Mutating a minibinder against shikimate kinase

The target is shikimate kinase from an Acidimicrobiia bacterium.

Target sequence: MPRPIVLVGLMGVGKTTVGRALAESIGYRFIDNDAGIEAEYDATGAELAERLGVDGLHRLEAAQLANALGSFGAEPIVIAAAASVVEDEASRSLLDDHPVVWLDASPAYLADRLGRDHHRRSLGPDPQDALSRQSEERRGPFAAIADVTVAVEGRSRQSIVEEIVHRLTSTATPATDG

Starting binder: SEERRIVESFVKRVDRLLDAHALFHHDVLKKLGPYLSGEEDAEIRQIFFEIYKALDRLYVILAEKYQRLKRAEQ

Co-folded model of the target and the binder:
Amino acid sequence: MPRPIVLVGLMGVGKTTVGRALAESIGYRFIDNDAGIEAEYDATGAELAERLGVDGLHRLEAAQLANALGSFGAEPIVIAAAASVVEDEASRSLLDDHPVVWLDASPAYLADRLGRDHHRRSLGPDPQDALSRQSEERRGPFAAIADVTVAVEGRSRQSIVEEIVHRLTSTATPATDG
Amino acid sequence: SEERRIVESFVKRVDRLLDAHALFHHDVLKKLGPYLSGEEDAEIRQIFFEIYKALDRLYVILAEKYQRLKRAEQ
Repeated sequence: MPRPIVLVGLMGVGKTTVGRALAESIGYRFIDNDAGIEAEYDATGAELAERLGVDGLHRLEAAQLANALGSFGAEPIVIAAAASVVEDEASRSLLDDHPVVWLDASPAYLADRLGRDHHRRSLGPDPQDALSRQSEERRGPFAAIADVTVAVEGRSRQSIVEEIVHRLTSTATPATDG
Repeated sequence: SEERRIVESFVKRVDRLLDAHALFHHDVLKKLGPYLSGEEDAEIRQIFFEIYKALDRLYVILAEKYQRLKRAEQ
């Protein structure tokens, strides 16, 4: 089983819940960089963007990923990364050395899910519009960095985790006859 | 203003230092890691963490200053 494993995807796609379930399933630790920046700075992402600019928030998110990958090296961990890191050149370079799983879903699905989960309402007054714009900006980078892409719409967490495990262990097979 | 341009330049330079530090940290652990004792490994990882926190703090100071200057000039 490759390690560390990095999950990427837009807000609302389930990086935290899938990441925790995946880590439990394979006996790995779980690191939530996606949620961790607010705890570290005792501020919301919106507050950090106001204080530092959006580019500043993204810089801190990239630094968290780099620190997690460096601190835990080849340890058996699952990291949920902030969505913005795929736009960062240095972060992409670091991720090339690790298995990256893209959890994919449409902006409409994500907006509906976030509406029922008030925990993630930081997208402003029109979450679907914000998610559509982020999807347009990030789909190319997500596709380019991902070793495995998993569609999550309408699927149980267990089904998603099982696909991730299957595809990561299948791709780790020596490449002679497949 | 000149002040805003100078501050912006240093924000970008600290950003590059964070990138370089991240890549260096990764390369050290990947290549040197197999030759480190458990104690050496733990100490080096702690040192890299401390450097990250210092660079993050510097970045935050400069980025906040830049944002204040931008707003004051609008």

Every structure and effect on binding described here is computed, not measured.

Trial 1. In binder helix 1, Asp19 forms a salt bridge with target Arg59, touches Ala90 and lies near Asp88. How does D19S affect binding strength? Prediction: It increases. Ser19 hydrogen-bonds to Arg59, probably preserving a useful link while relieving repulsion from Asp88. This variant becomes the parent, the best design so far.

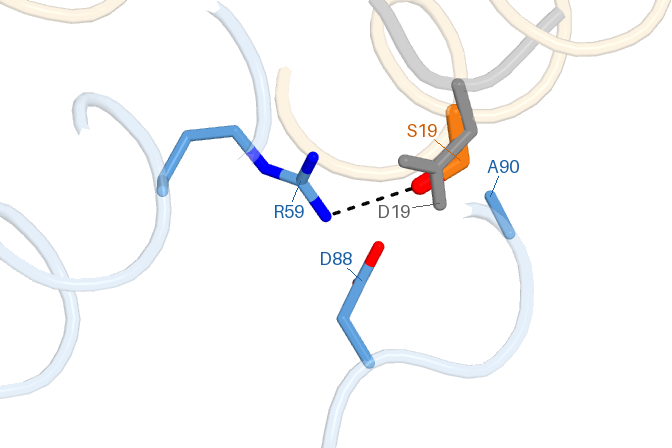
D19S near target Arg59, Asp88 and Ala90, with the old side chain gray, the new one orange and target residues blue. In every panel, a dashed line is a polar contact in that particular model; the description keeps to bonds found in a majority of the models.

Trial 2. Binder Ser9 in helix 1 has no steady target contact, while Phe49 in helix 2 rests against target Asn67. Would S9D with F49H compromise the binder's hold? Prediction: Unlikely; the hold probably tightens. Asp9 also lacks steady contact, but His49 hydrogen-bonds to Asn67. That polar pairing may explain the gain, though neither mutation is tested alone. Both are carried forward.

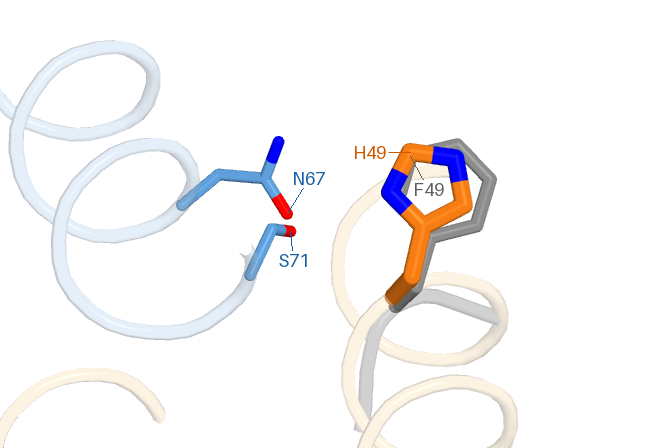
F49H beside target Asn67 and Ser71.

Trial 3. Binder Arg71, late in helix 2, grazes target Glu50. Is R71M worth synthesizing for tighter binding? Prediction: No, it probably binds worse. Met71 finds no steady partner, and binder Gln67 loses its contacts with the target's Leu52 backbone and Gly53. This edge position may prefer a polar side chain. The parent stays.

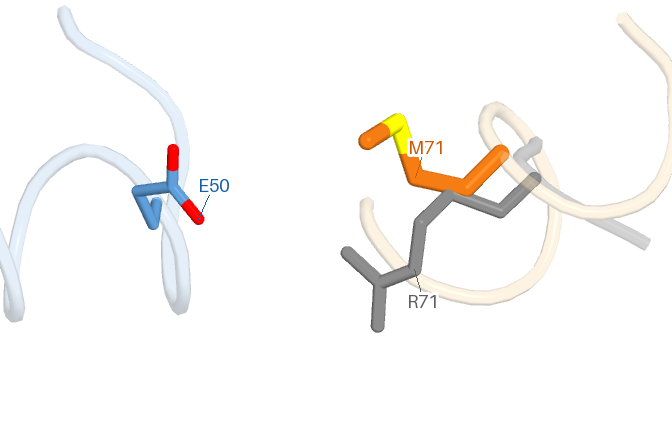
R71M near target Glu50.

Trial 4. In binder helix 2, Arg45 hydrogen-bonds to the backbone of target Gly70. Does R45L bind less well than the parent? Prediction: No, about as well. Leu45 lies against target Ser71, while binder His26 trades target Asp97 for Ala66 and Leu69. Gains and losses may cancel, and the mutation is not kept.

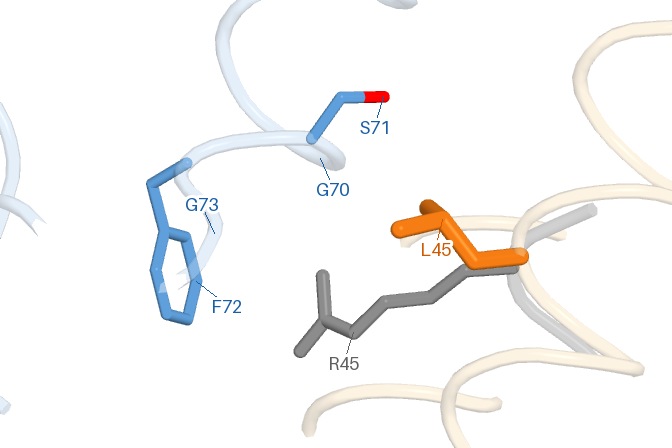
R45L beside target Gly70, Ser71 and Phe72.

Trial 5. Binder Asp15 in helix 1 makes a salt bridge with target Arg59. What is the impact of D15N on binding strength? Prediction: It decreases. Asn15 touches and hydrogen-bonds to Arg59, but the similarly sized amide is neutral, suggesting that the charge matters. Asp15 stays.

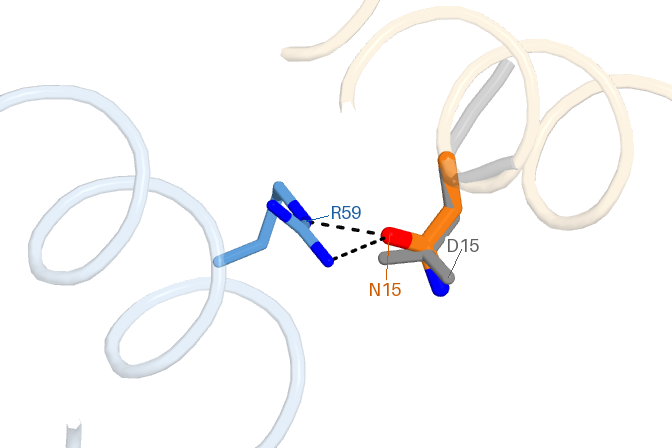
D15N beside target Arg59.

Trial 6. Binder Leu29 in helix 1 sits against target Gly70. Would L29N weaken the hold? Prediction: Unlikely; it probably tightens. Asn29 and binder His25 both gain hydrogen bonds to the Gly70 backbone. Glycine offers little greasy surface, so a polar partner plausibly suits it better. This becomes the parent.

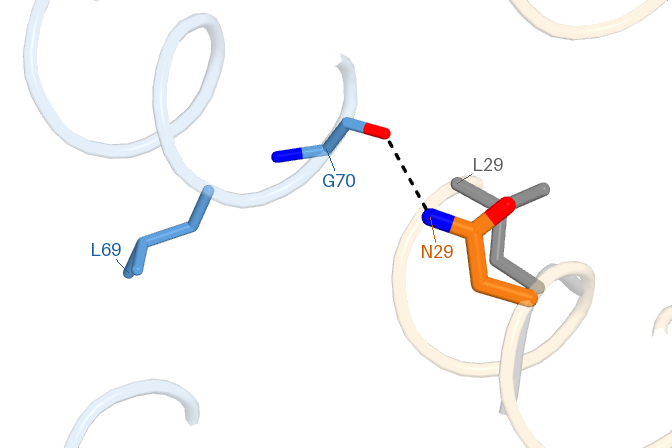
L29N beside target Leu69 and Gly70.

Trial 7. In binder helix 2, Glu64 touches target Arg51 and Leu52, forming a salt bridge with the arginine. Is E64K worth making for tighter binding? Prediction: No, it probably binds far worse. Lys64 retains only the Leu52 contact, and binder Arg71 loses a salt bridge to target Glu50. Repulsion between lysine and Arg51 is a likely cause. The parent stays.

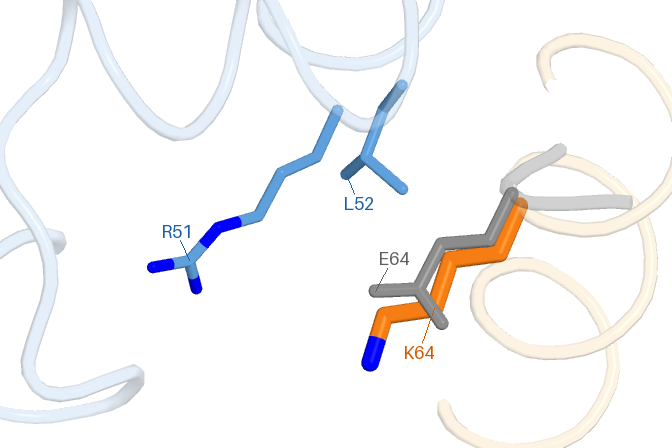
E64K beside target Arg51 and Leu52.

Trial 8. In binder helix 1, Ala22 brushes target Ala66 and Leu94, and Leu23 touches Ala90. In helix 2, Gln67 contacts target Arg51, Leu52 and Gly53, hydrogen-bonding to the Leu52 backbone. Does the A22V, L23N, Q67R variant bind less well than the parent? Prediction: Yes, much less well. No reliable bound arrangement emerges, so contacts cannot explain the loss or single out a mutation. All three are dropped.

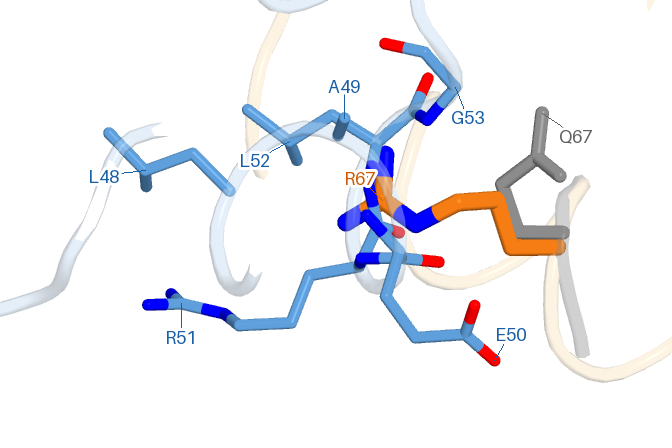
Q67R near target Arg51, Leu52 and Gly53, with the variant laid onto the parent's pose.

Trial 9. Binder Glu64 still bridges to target Arg51 and touches Leu52. What does E64F do to binding strength? Prediction: It is essentially unaffected. Phe64 lies against Arg51, where an aromatic ring may substitute for the salt bridge. Avoiding positive charge seems more important than supplying negative charge here. The parent stays.

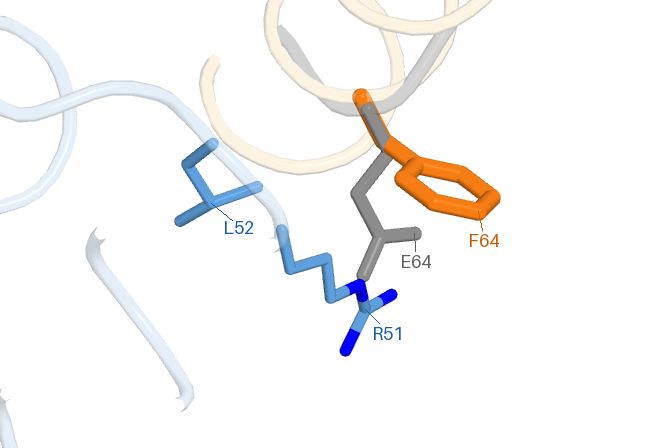
E64F beside target Arg51 and Leu52.

Trial 10. Binder Arg45 retains its hydrogen bond to the target's Gly70 backbone. Would R45N compromise the hold? Prediction: Yes, it likely would. Asn45 scarcely reaches Gly70, apparently providing neither arginine's hydrogen bond nor the packing that leucine offered. It is not kept.

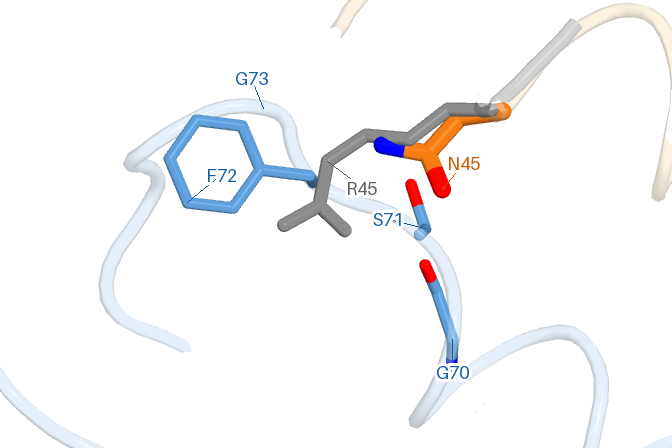
R45N near target Gly70, Ser71 and Phe72.

Trial 11. Binder Ser19 hydrogen-bonds to target Arg59. Is S19V worth synthesizing for tighter binding? Prediction: Probably not; binding looks unchanged. Val19 only skims Arg59 and Ala90. The hydrogen bond seems dispensable, which suggests that trial 1 gained mainly by removing a charge near target Asp88. Ser19 stays.

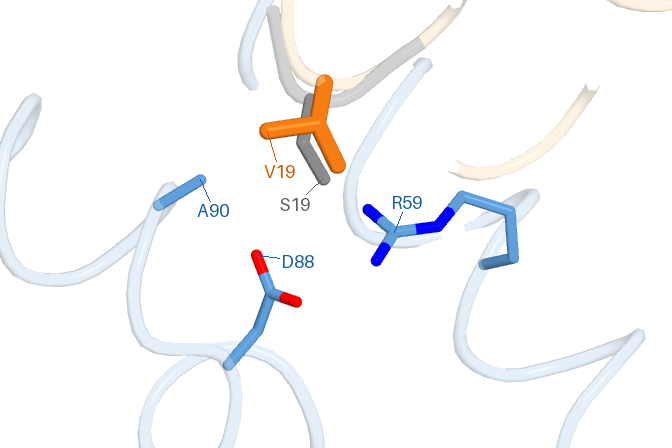
S19V near target Arg59, Asp88 and Ala90.

Trial 12. Along binder helix 2, Arg45 bonds to the target's Gly70 backbone, Asp56 hydrogen-bonds to Tyr41 close to Glu40, and Glu64 engages Arg51 and Leu52. Does the R45K, D56T, E64V variant bind less well than the parent? Prediction: No, it binds better. Lys45 meets target Ser71, Thr56 packs against Leu60, and Val64 lightly touches Arg51 and Leu52. Target Glu40 gains a hydrogen bond from binder Tyr52 but loses its salt bridge to binder Lys53. Removing the acid beside Glu40 may help, though no mutation is isolated. All three enter the parent.

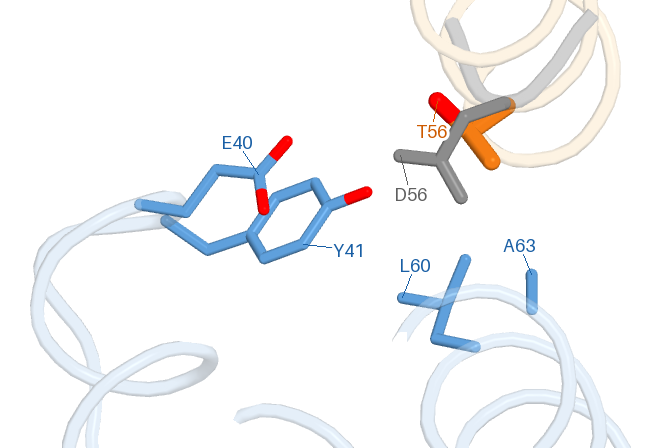
D56T among target Glu40, Tyr41, Leu60 and Ala63.

Trial 13. Binder Gln67 touches target Leu52 and Gly53 and hydrogen-bonds to the Leu52 backbone. How does Q67S affect binding strength? Prediction: It stays about the same. Ser67 bonds to the backbone of target Arg51 instead, so one hydrogen bond may simply replace another. The parent stays.

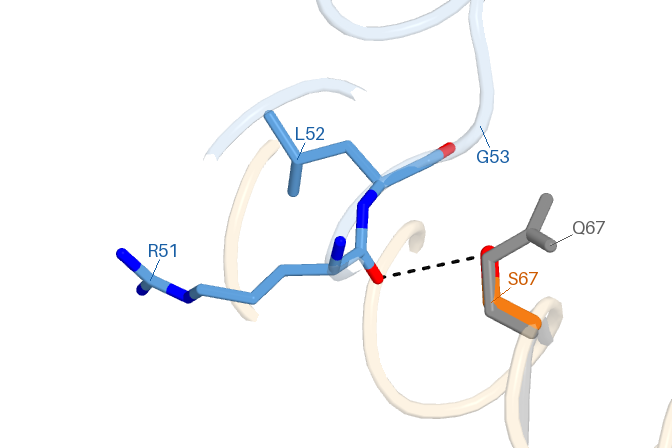
Q67S beside target Arg51, Leu52 and Gly53.

Trial 14. Binder Leu18 in helix 1 packs against target Arg59. Would L18E compromise the hold? Prediction: Yes, probably severely. Glu18 touches target Arg59 and Ala63 without forming a salt bridge, and binder Thr56 and Val60 both lose target Leu60. Partly burying an unpaired charge may disturb the central packing. Leu18 stays.

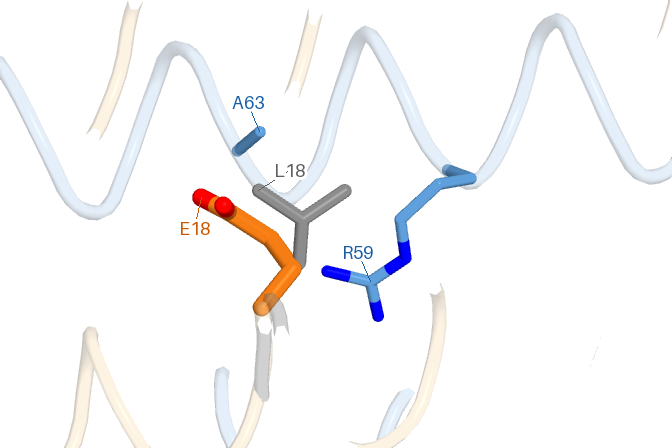
L18E beside target Arg59 and Ala63.

Trial 15. Binder Arg71 now hydrogen-bonds to the backbone of target Glu50. Is R71E worth making for tighter binding? Prediction: Probably not; binding looks unchanged. Glu71 hardly touches Glu50, so positive charge seems unnecessary. Binder Gln67 loses the same contacts as with R71M, so those losses do not explain why methionine fared worse. The parent stays.

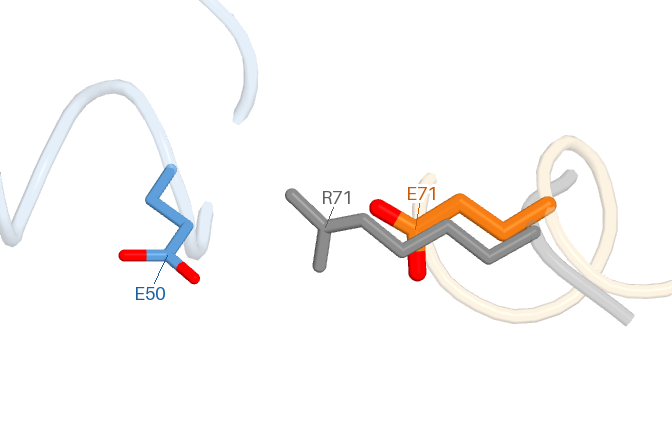
R71E near target Glu50.

Trial 16. In binder helix 2, Thr56 contacts target Leu60, and Tyr59 lies against Gly56 and Arg59 of the target. Does T56F with Y59Q bind less well than the parent? Prediction: Yes, far less well. The complex cannot be modelled with confidence. Crowding by phenylalanine or loss of the tyrosine ring could be responsible, but no contacts are available to decide. Neither is kept.

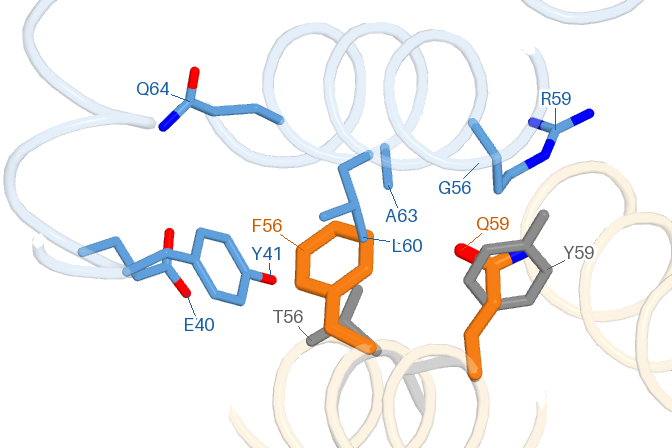
T56F and Y59Q near target Tyr41, Gly56, Arg59 and Leu60, with the variant laid onto the parent's pose.

Trial 17. Binder Asp15 pairs with target Arg59. In binder helix 2, Tyr52 hydrogen-bonds to target Glu40 and covers Ala63, Gln64 and Asn67, while Val60 touches Leu52 and Leu60. What do D15W, Y52I and V60I together do to binding strength? Prediction: It drops sharply. Trp15 touches target Arg59 and Ala62 without a salt bridge, Ile52 keeps only Asn67, and Ile60 adds Tyr41. The lost polar bonds and tyrosine packing probably outweigh the additions, though blame cannot be divided. The parent stays.

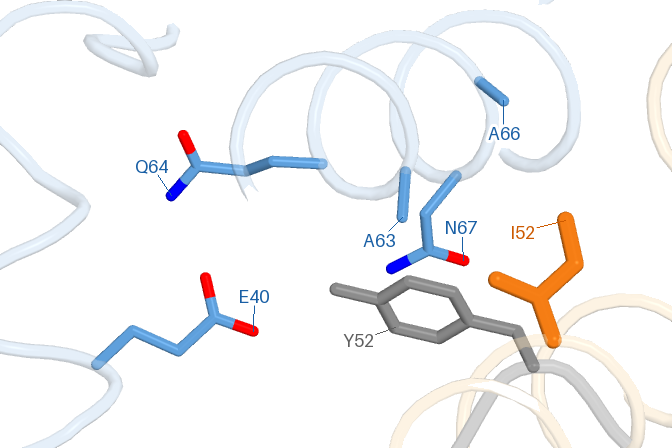
Y52I near target Glu40, Ala63, Gln64 and Asn67.

Trial 18. In binder helix 2, Lys45 touches target Ser71, Ala63 touches Leu52, and Gln67 contacts Gly53 and bonds to the Leu52 backbone. Would K45L, A63I and Q67M together compromise the hold? Prediction: Yes, likely by a wide margin. Ile63 still meets target Leu52, but Leu45 and Met67 make only glancing contacts. The bulkier isoleucine or the lost hydrogen bond may contribute, though neither is tested separately. None is kept.

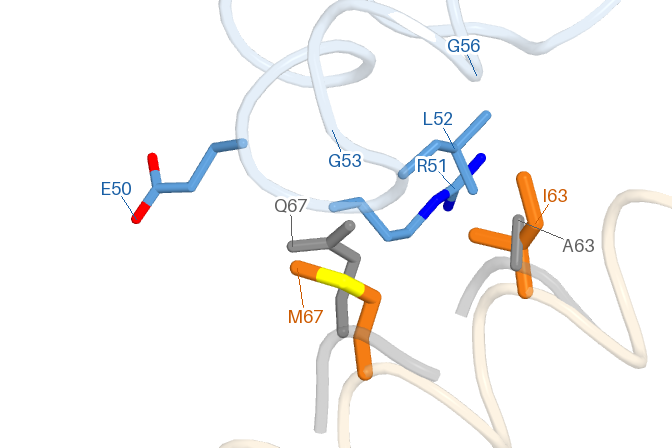
Q67M and A63I near target Arg51, Leu52 and Gly53.

The best design comes from trial 12 and carries S9D, D19S, L29N, R45K, F49H, D56T and E64V. It has a confidently modelled interface and is predicted to bind far better than the starting binder.

Final binder: SEERRIVEDFVKRVDRLLSAHALFHHDVNKKLGPYLSGEEDAEIKQIFHEIYKALTRLYVILAVKYQRLKRAEQ

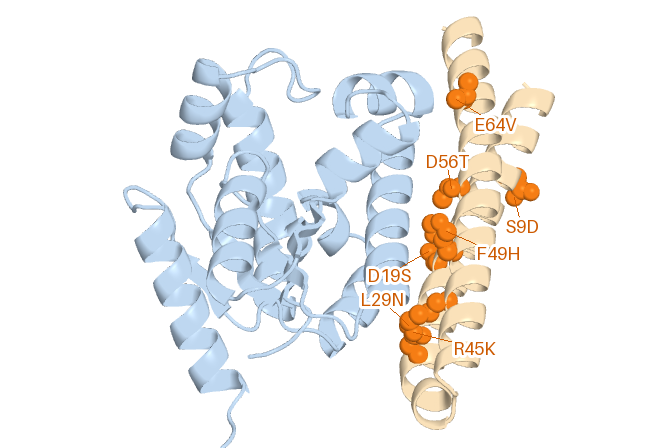
The final complex, with the target pale blue, the binder pale orange and side chains that differ from the start as orange spheres.

What does this target want from a binder? Around target Arg59, the predictions favor an acid at binder position 15, a hydrophobic residue at 18 and a small neutral one at 19. Binder Tyr52, Thr56, Tyr59, Val60 and Ala63 cover the target surface around Leu52, Leu60 and Ala63. They look worth preserving, although they were only changed in combinations.

Toward the edges, the predictions favor hydrogen-bonding partners: binder Asn29 for the target's Gly70 backbone, probably His49 for Asn67, and glutamine or serine at 67 for the backbone around Leu52. Binder His26 and Lys30 engage target Asp97 but were never mutated. Position 45 tolerates arginine, leucine and apparently lysine, while 71 accepts either charge.

The predictions argue against positive charge at binder position 64, acids at 18 or 19 and possibly 56, asparagine at 15 or 45, and methionine at 71.